Reshaping a nanobody against the endoribonuclease YoeB

The target is the endoribonuclease YoeB from Lactobacillales: MSQWIIIPHKLVKRDDIPKLEQASLKEDFNEIVAILKENPYSRVRRMEKLNPKNREIYSMRINVQHRVVYTIDKKQKLVKIWSAWSHYEQRVPKK

The starting binder is a nanobody (VHH): DVQLQASGGGSVQAGGSLRLSCVASQNIDDFYLLGWYRQVPGSQRERVALIVYDKLYYAGSVEGRFTISRDNAKNSIYLQMNNLKPEDSAVYYCRAEDDRGYWGQGTQVTVSS

Backbone model:
């Protein structure tokens, strides 16, 4: 079975990952990416569907402060990570 | 809106080669995902080959036989398909994605034994 392809938004690559590295949280982020590659519906790391729930936006906690915020495209087996460092609402899809 | 024009399909005997092309109506550097998918009637569209940022992904069934590439100057992506097999027969669709996803119209590939 092919794994899910994980696609970080350009701002996650440019901004969030360097911040996670500086805060010594990159390994927690890597663990979440590995989980998402296997099964993005996994109920670990305090996985939640964010409000309003009809947007189908999910999160897994990196720690008490930060979370990986993502959407799932089941048909294409893609997971898009929109944020990994606070203030995710400005990045997630509006429609 | 972005338009994607796919071409290069056709009929070929098993073992043969085809090269698919997809021309975008704008600069392909704007997209973080470029690629090719394929679909046989009655099945879901499946990934064949993707360029995601600078990383290449291939379906296991085509790895080593297909090569995806891009030419930014021509706003084009390509799929070189070598050693074609009957199970490669499908409609091939190109895709480009930024904040939104765009599909080409498809090009039929038919491989006969």
């Amino acid at each position: 079975m092919s794994q899910w392809i994980i696609i970080p938004h350009k701002l996650v690559k440019r901004d969030d990952i360097p911040k996670l590295e500086q805060a010594s949280l990159k390994e927690d982020f890597n663990e979440i990416v590995a989980i998402l590659k296997e099964n993005p519906y996994s109920r670990v790391r305090r996985m939640e569907k964010l409000n309003p729930k009809n947007r189908e936006i999910y999160s897994m906690r990196i720690n008490v402060q930060h979370r990986v915020v993502y959407t799932i495209d089941k048909k294409q087996k893609l997971v898009k990570i929109w944020s990994a460092w606070s203030h995710y609402e400005q990045r997630v899809p509006k429609k | 809106d972005v338009q994607l024009q796919a071409s290069g399909g056709g009929s070929v005997q098993a073992g043969g080669s085809l090269r698919l092309s997809c021309v975008a109506s704008q600069n392909i550097d704007d997209f973080y995902l470029l690629g090719w998918y394929r679909q046989v009637p009655g099945s879901q569209r499946e990934r064949v080959a993707l360029i995601v940022y600078d990383k290449l992904y291939y379906a296991g069934s085509v790895e080593g036989r297909f090569t995806i590439s891009r030419d930014n100057a021509k706003n084009s992506i390509y799929l070189q398909m070598n050693n074609l097999k009957p199970e490669d027969s499908a409609v091939y669709y190109c895709r480009a994605e930024d904040d939104r996803g765009y599909w080409g119209q498809g090009t039929q590939v038919t491989v006969s034994s």

Residues are numbered sequentially along each chain, not by an antibody scheme. The site on YoeB combines nonpolar strand residues (I5, I7, P8, L78 and W82) with several lysines, including K10 and K13 in a helix and K80 on a strand. Target H9, Q76 and P93 lie in loops. All structures here are computed models of the target with the binder, and all outcomes are predictions, not measurements.

At the start, binder Y32 in CDR1 and V52 in CDR2 rest against target I7, while framework R47 and CDR2 Y57 cover target I5. Binder Y53 sits by target P8, framework Y37 hydrogen bonds to target Q76, and E97 in CDR3 pairs with target K80. Each variant is made from, and compared with, the best design so far, called the parent sequence. Replacements are always in the binder.

The first variant, L50->V/E97->I, reduces predicted binding. L50 in CDR2 only grazes target I5 and L78, whereas E97 forms a salt bridge with target K80 that isoleucine cannot make. The variant cannot be placed reliably on the target, so its contacts are unknown. The lost charge pair is a plausible cause, though the two replacements are not separated.

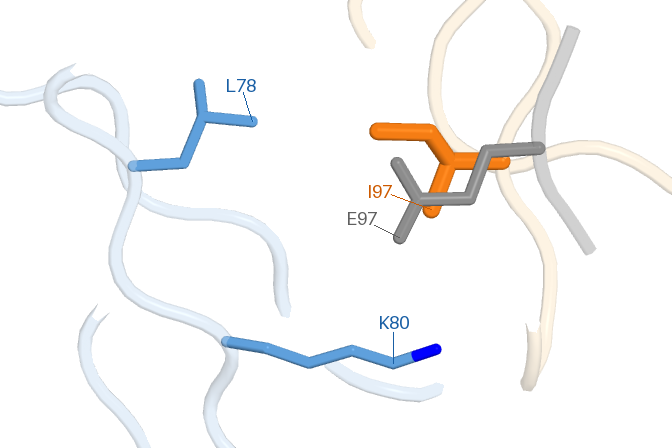
E97->I beside target L78 and K80, with the old side chain in gray, the new one in orange and target residues in blue. Dashes in these pictures mark polar contacts in a single prediction; the text goes by what most predictions agree on, which may be fewer bonds.

With Y53->V/Y57->F, both in CDR2, predicted binding is reduced. Y53 hydrogen bonds to the backbone of target P8 and K10 and lies against target P8 and K13, while Y57 leans on target I5. This model also fails to settle on a dependable arrangement. Phenylalanine keeps a ring but valine gives up both ring and hydroxyl, which makes position 53 the likelier suspect.

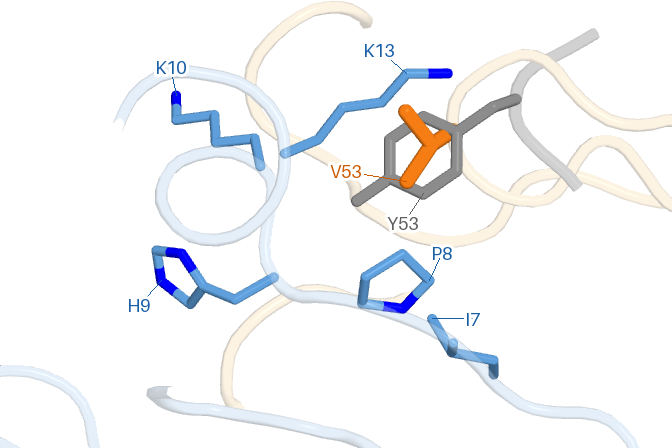
Y53->V with target I7, P8, H9, K10 and K13.

Y32->L improves predicted binding. The tyrosine contacts target I7 and hydrogen bonds to target K80. Leucine gives up that bond but nestles among target I7, H9, K10 and K80. Its neighbor L33 now reaches target I7 and L78, and binder E97 gains contact with K80. The smaller side chain seems to let CDR1 fit more closely, and L32 enters the parent sequence.

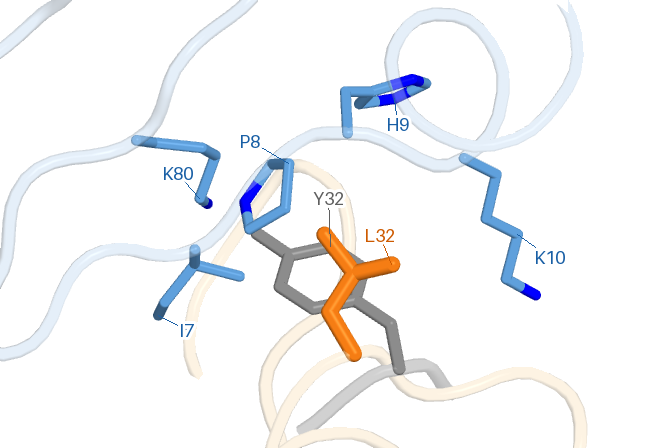
Y32->L among target I7, P8, H9, K10 and K80.

Next comes L32->E/R100->Y, and predicted binding is improved. Glutamate keeps leucine's contacts with target H9 and K10, hydrogen bonds to the K10 backbone and forms a salt bridge with target K80, which binder E97 gives up. In CDR3, R100 only brushes the like-charged K80, while Y100 rests on target P93. In the framework, R47 gains a bond to the backbone of target Q76, and W103 loses contact with that residue. Adding an acid and removing a base both make sense beside lysines, so either could contribute. Both replacements are carried forward.

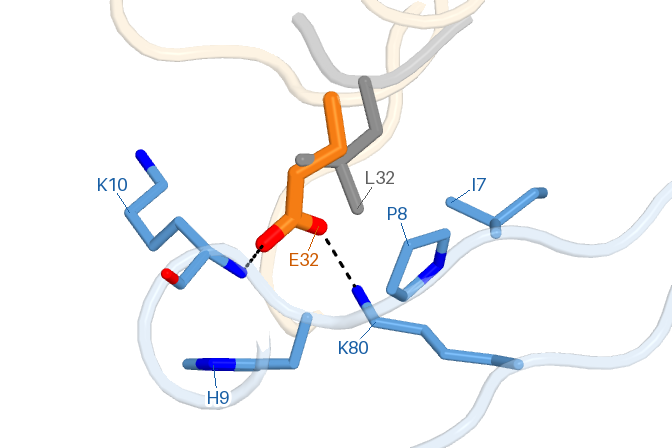
L32->E with target I7, P8, H9, K10 and K80.

For E32->S/Y57->I, predicted binding is reduced. Serine makes none of glutamate's bonds to target K10 and K80 and only skims target I7. Isoleucine at 57 still covers target I5, but binder V52 slips off I7, and Y37 and R47 lose contacts with target Q76. Binder E97 resumes its salt bridge to K80, although it also comes near the negative charge of target D73. That appears to be incomplete compensation, but either replacement may be costly.

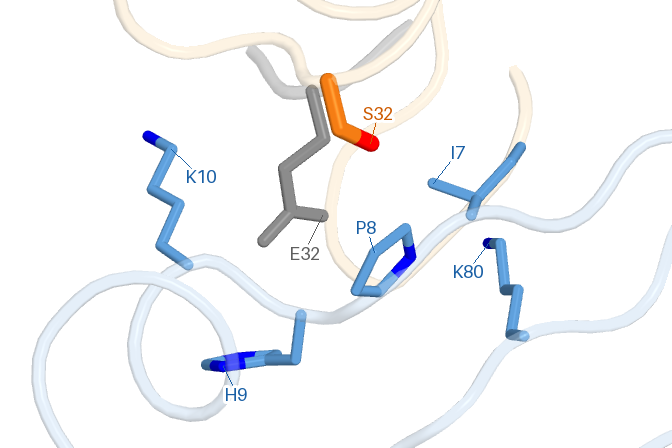
E32->S near target I7, P8, H9, K10 and K80.

The CDR3 replacement D99->S reduces predicted binding. Aspartate hydrogen bonds to target H9 and lies against target W82 and P93. Serine retains the last two contacts without the bond, which suggests that the link to the histidine matters in its own right.

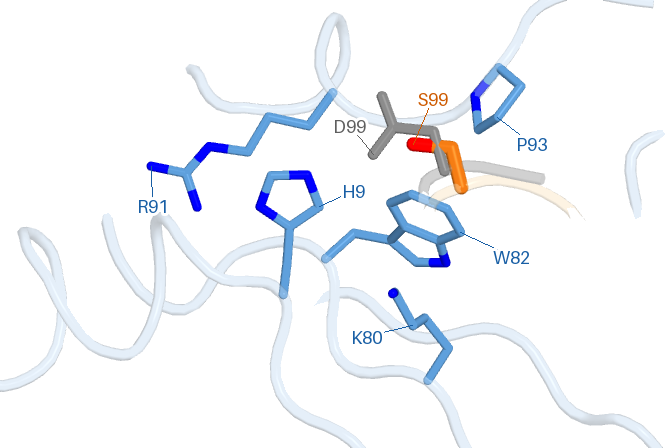
D99->S with target H9, K80, W82, R91 and P93.

With D99->I at the same position, predicted binding is greatly reduced. Isoleucine keeps only the contact with target P93, losing both H9 and W82. Binder R47 also loses its bond to target Q76, although W103 regains contact there. A branched, nonpolar side chain cannot bond to the histidine, and it seems to fit this spot less well than serine.

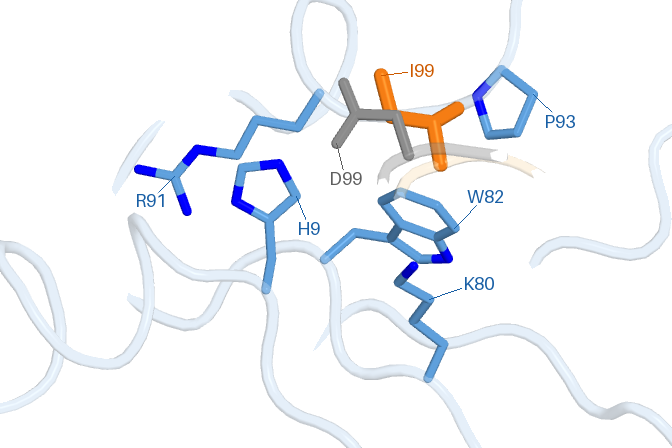
D99->I beside target H9, K80, W82, R91 and P93.

Y53->W leaves predicted binding about the same. Tryptophan preserves the hydrogen bond to the backbone of target P8 and the contacts with P8 and K13, and it leans on target K10 instead of bonding to it. Binder D30 and E32 each lose a contact with K10, and D99 loses target W82. Another large ring with a hydrogen bond donor can apparently do much of tyrosine's job. The parent sequence keeps Y53.

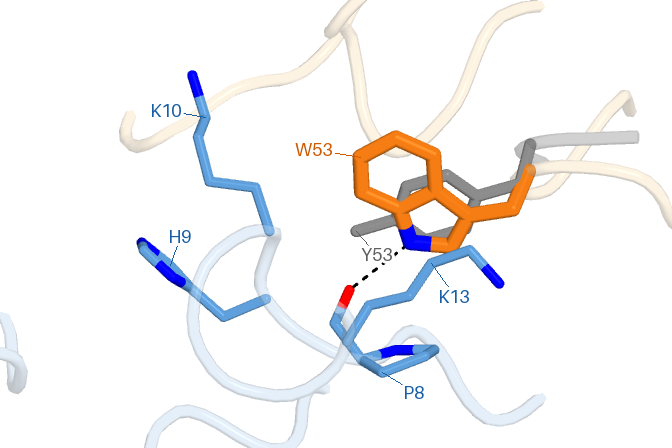
Y53->W with target P8, H9, K10 and K13.

In the E32->Y/E97->A variant, predicted binding is sharply reduced. E32 holds target K10 and K80 in the parent sequence, while E97 has only a glancing contact with target I7. No trustworthy complex emerges for the variant. The starting design does tolerate Y32, but there E97 pairs with K80, so removing both of the acids that have served this lysine is a likely explanation.

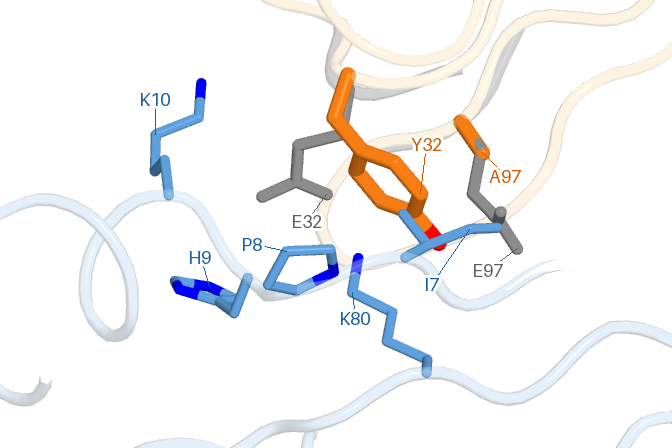
E32->Y/E97->A laid onto the parent sequence's pose, with target I7, P8, H9, K10 and K80.

V52->I/Y53->S brings a large reduction in predicted binding. Isoleucine sits on target I7 as valine does. Serine still touches target K13, but tyrosine's backbone bonds and its contact with target P8 are gone. So are the links from binder D30 to target K10 and from D99 to target W82. The contacts point toward position 53 without clearing position 52.

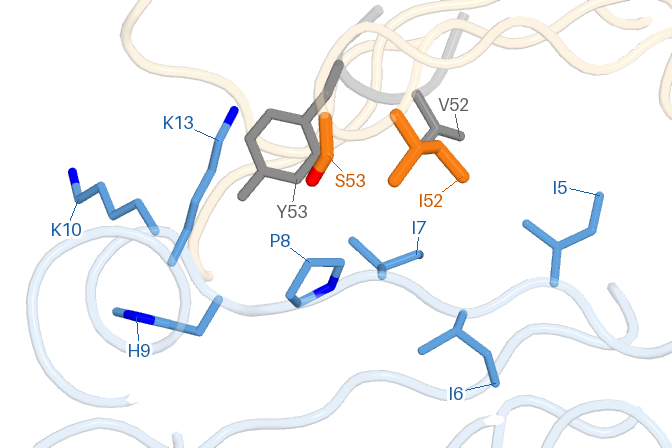
V52->I/Y53->S with target I5 through K10 and K13.

With Y57->M/D99->M, predicted binding is strongly reduced. M57 stays on target I5. M99 keeps target W82 and P93 and bonds to target K80 through its own backbone, but the bond to target H9 disappears. Binder R47 loses its bond to target Q76, and V52 loses target I7. The result fits a preference for aspartate at 99, though the missing ring at 57 may add to the cost.

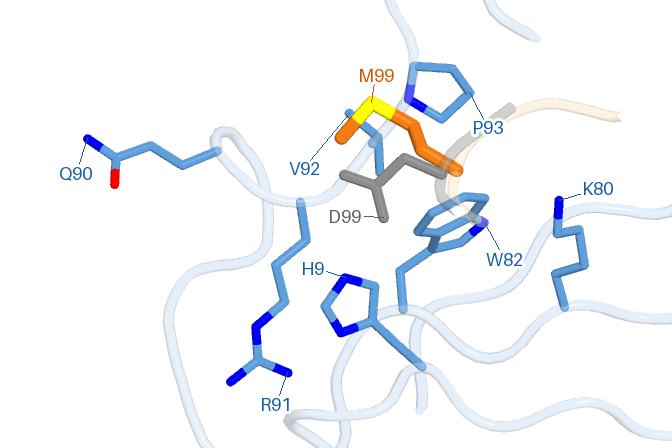
D99->M with target H9, K80, W82 and Q90 through P93.

Y53->T on its own greatly reduces predicted binding. Like serine, threonine retains only the contact with target K13, and binder D30 again loses its bond to target K10. A bond gained between binder Y37 and target Q76 does not make up the difference. A hydroxyl alone seems insufficient: tyrosine's ring probably both covers target P8 and carries the hydroxyl far enough to reach the target backbone.

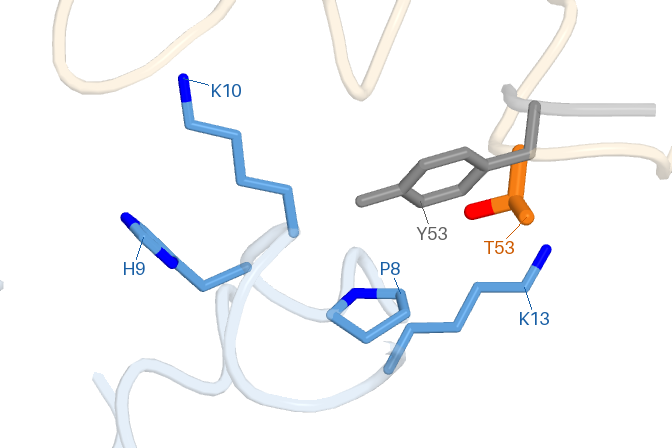
Y53->T near target P8, H9, K10 and K13.

After D30->E in CDR1, predicted binding is essentially unchanged. D30 bonds to target K10 through its own backbone, whereas E30 makes only slight contact. That bond may be dispensable, at least while the negative charge stays. The parent sequence retains D30.

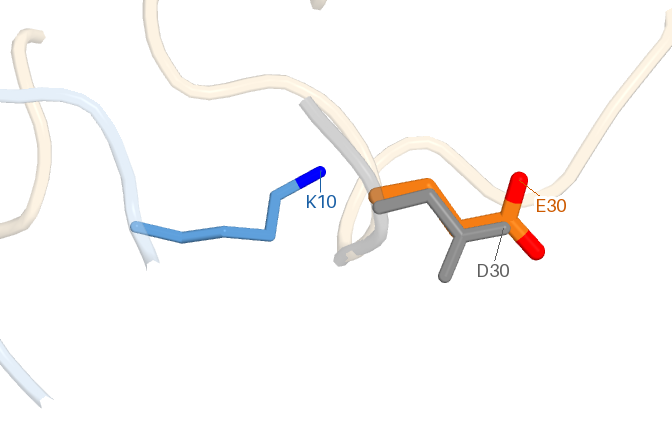
D30->E beside target K10.

The CDR3 pair R95->Q/E97->I improves predicted binding. R95 has no lasting contact with the target, while glutamine hydrogen bonds to target Q76. Framework Y37 gains a bond to Q76 too, and W103 settles against it. E97 only grazes target I7, and isoleucine lightly touches I7, L78 and K80. Binder E32 also gains contact with I7. Neither replacement is isolated, and both join the parent sequence.

E97->I was also part of the first variant, where predicted binding fell. The accompanying replacement differs, but so does the setting: E32 now pairs with target K80, which plausibly frees position 97 to be nonpolar.

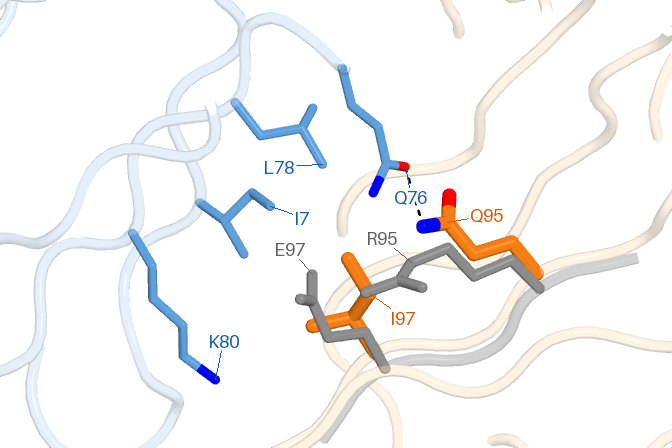
R95->Q/E97->I with target I7, Q76, L78 and K80.

With E32->I, predicted binding is greatly reduced. In this parent sequence, glutamate forms salt bridges with both target K10 and K80 and bonds to the K10 backbone. Isoleucine fits against target I7 and H9 but supplies none of those polar links. Binder D99 and Y100 also lose target W82 and P93, respectively. Although leucine bettered tyrosine here, nonpolar contact seems a poor substitute for the acid, especially with no E97 to take over.

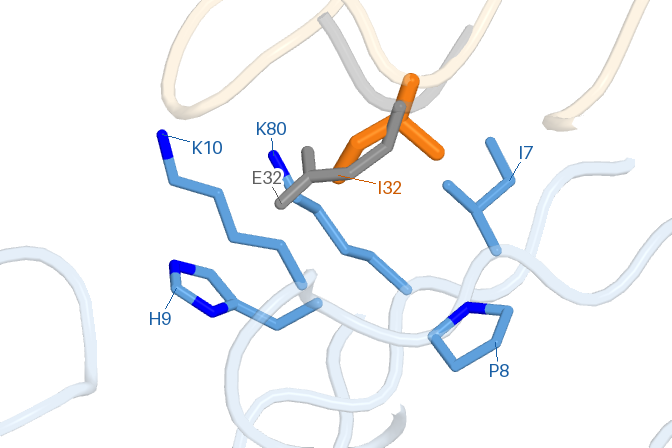
E32->I among target I7, P8, H9, K10 and K80.

I28->V/D98->N makes little difference to predicted binding. Neither isoleucine nor valine at CDR1 position 28 engages the target consistently. Position 98 in CDR3 bonds to target K80 through its own backbone, which asparagine does as well, probably explaining the tolerance. Neither replacement is kept.

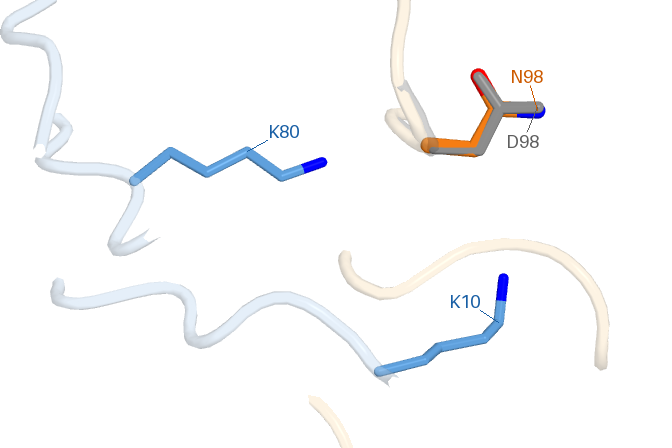
D98->N with target K10 and K80.

The best design overall carries Y32->E/R95->Q/E97->I/R100->Y. Its predicted binding is greatly improved over the start, and its interface is modeled with confidence. Its sequence is: DVQLQASGGGSVQAGGSLRLSCVASQNIDDFELLGWYRQVPGSQRERVALIVYDKLYYAGSVEGRFTISRDNAKNSIYLQMNNLKPEDSAVYYCQAIDDYGYWGQGTQVTVSS

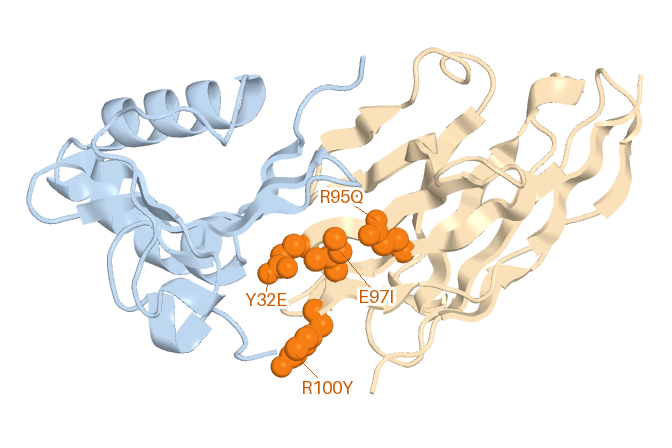
The whole final complex, with the target in pale blue, the binder in pale orange and side chains that differ from the start as orange spheres.

Against this face of YoeB, the predictions favor glutamate at binder position 32 to pair with target K10 and K80, a large aromatic hydrogen bond donor at 53 to cover target P8 and reach its backbone, and aspartate at 99 to bond to target H9. Glutamine at 95 by target Q76, isoleucine at 97 and tyrosine at 100 on target P93 are also favored, though each is supported only as part of a pair. Around them, binder L33, R47, L50, V52 and Y57 cover the nonpolar patch of target I5, I7 and L78, while framework Y37 and W103 meet Q76.

The models tolerate conservative changes at binder positions 28, 30 and 98. They argue against short side chains at 53, against serine or nonpolar residues at 99, and against any combination that leaves target K80 without an acidic side chain to pair with.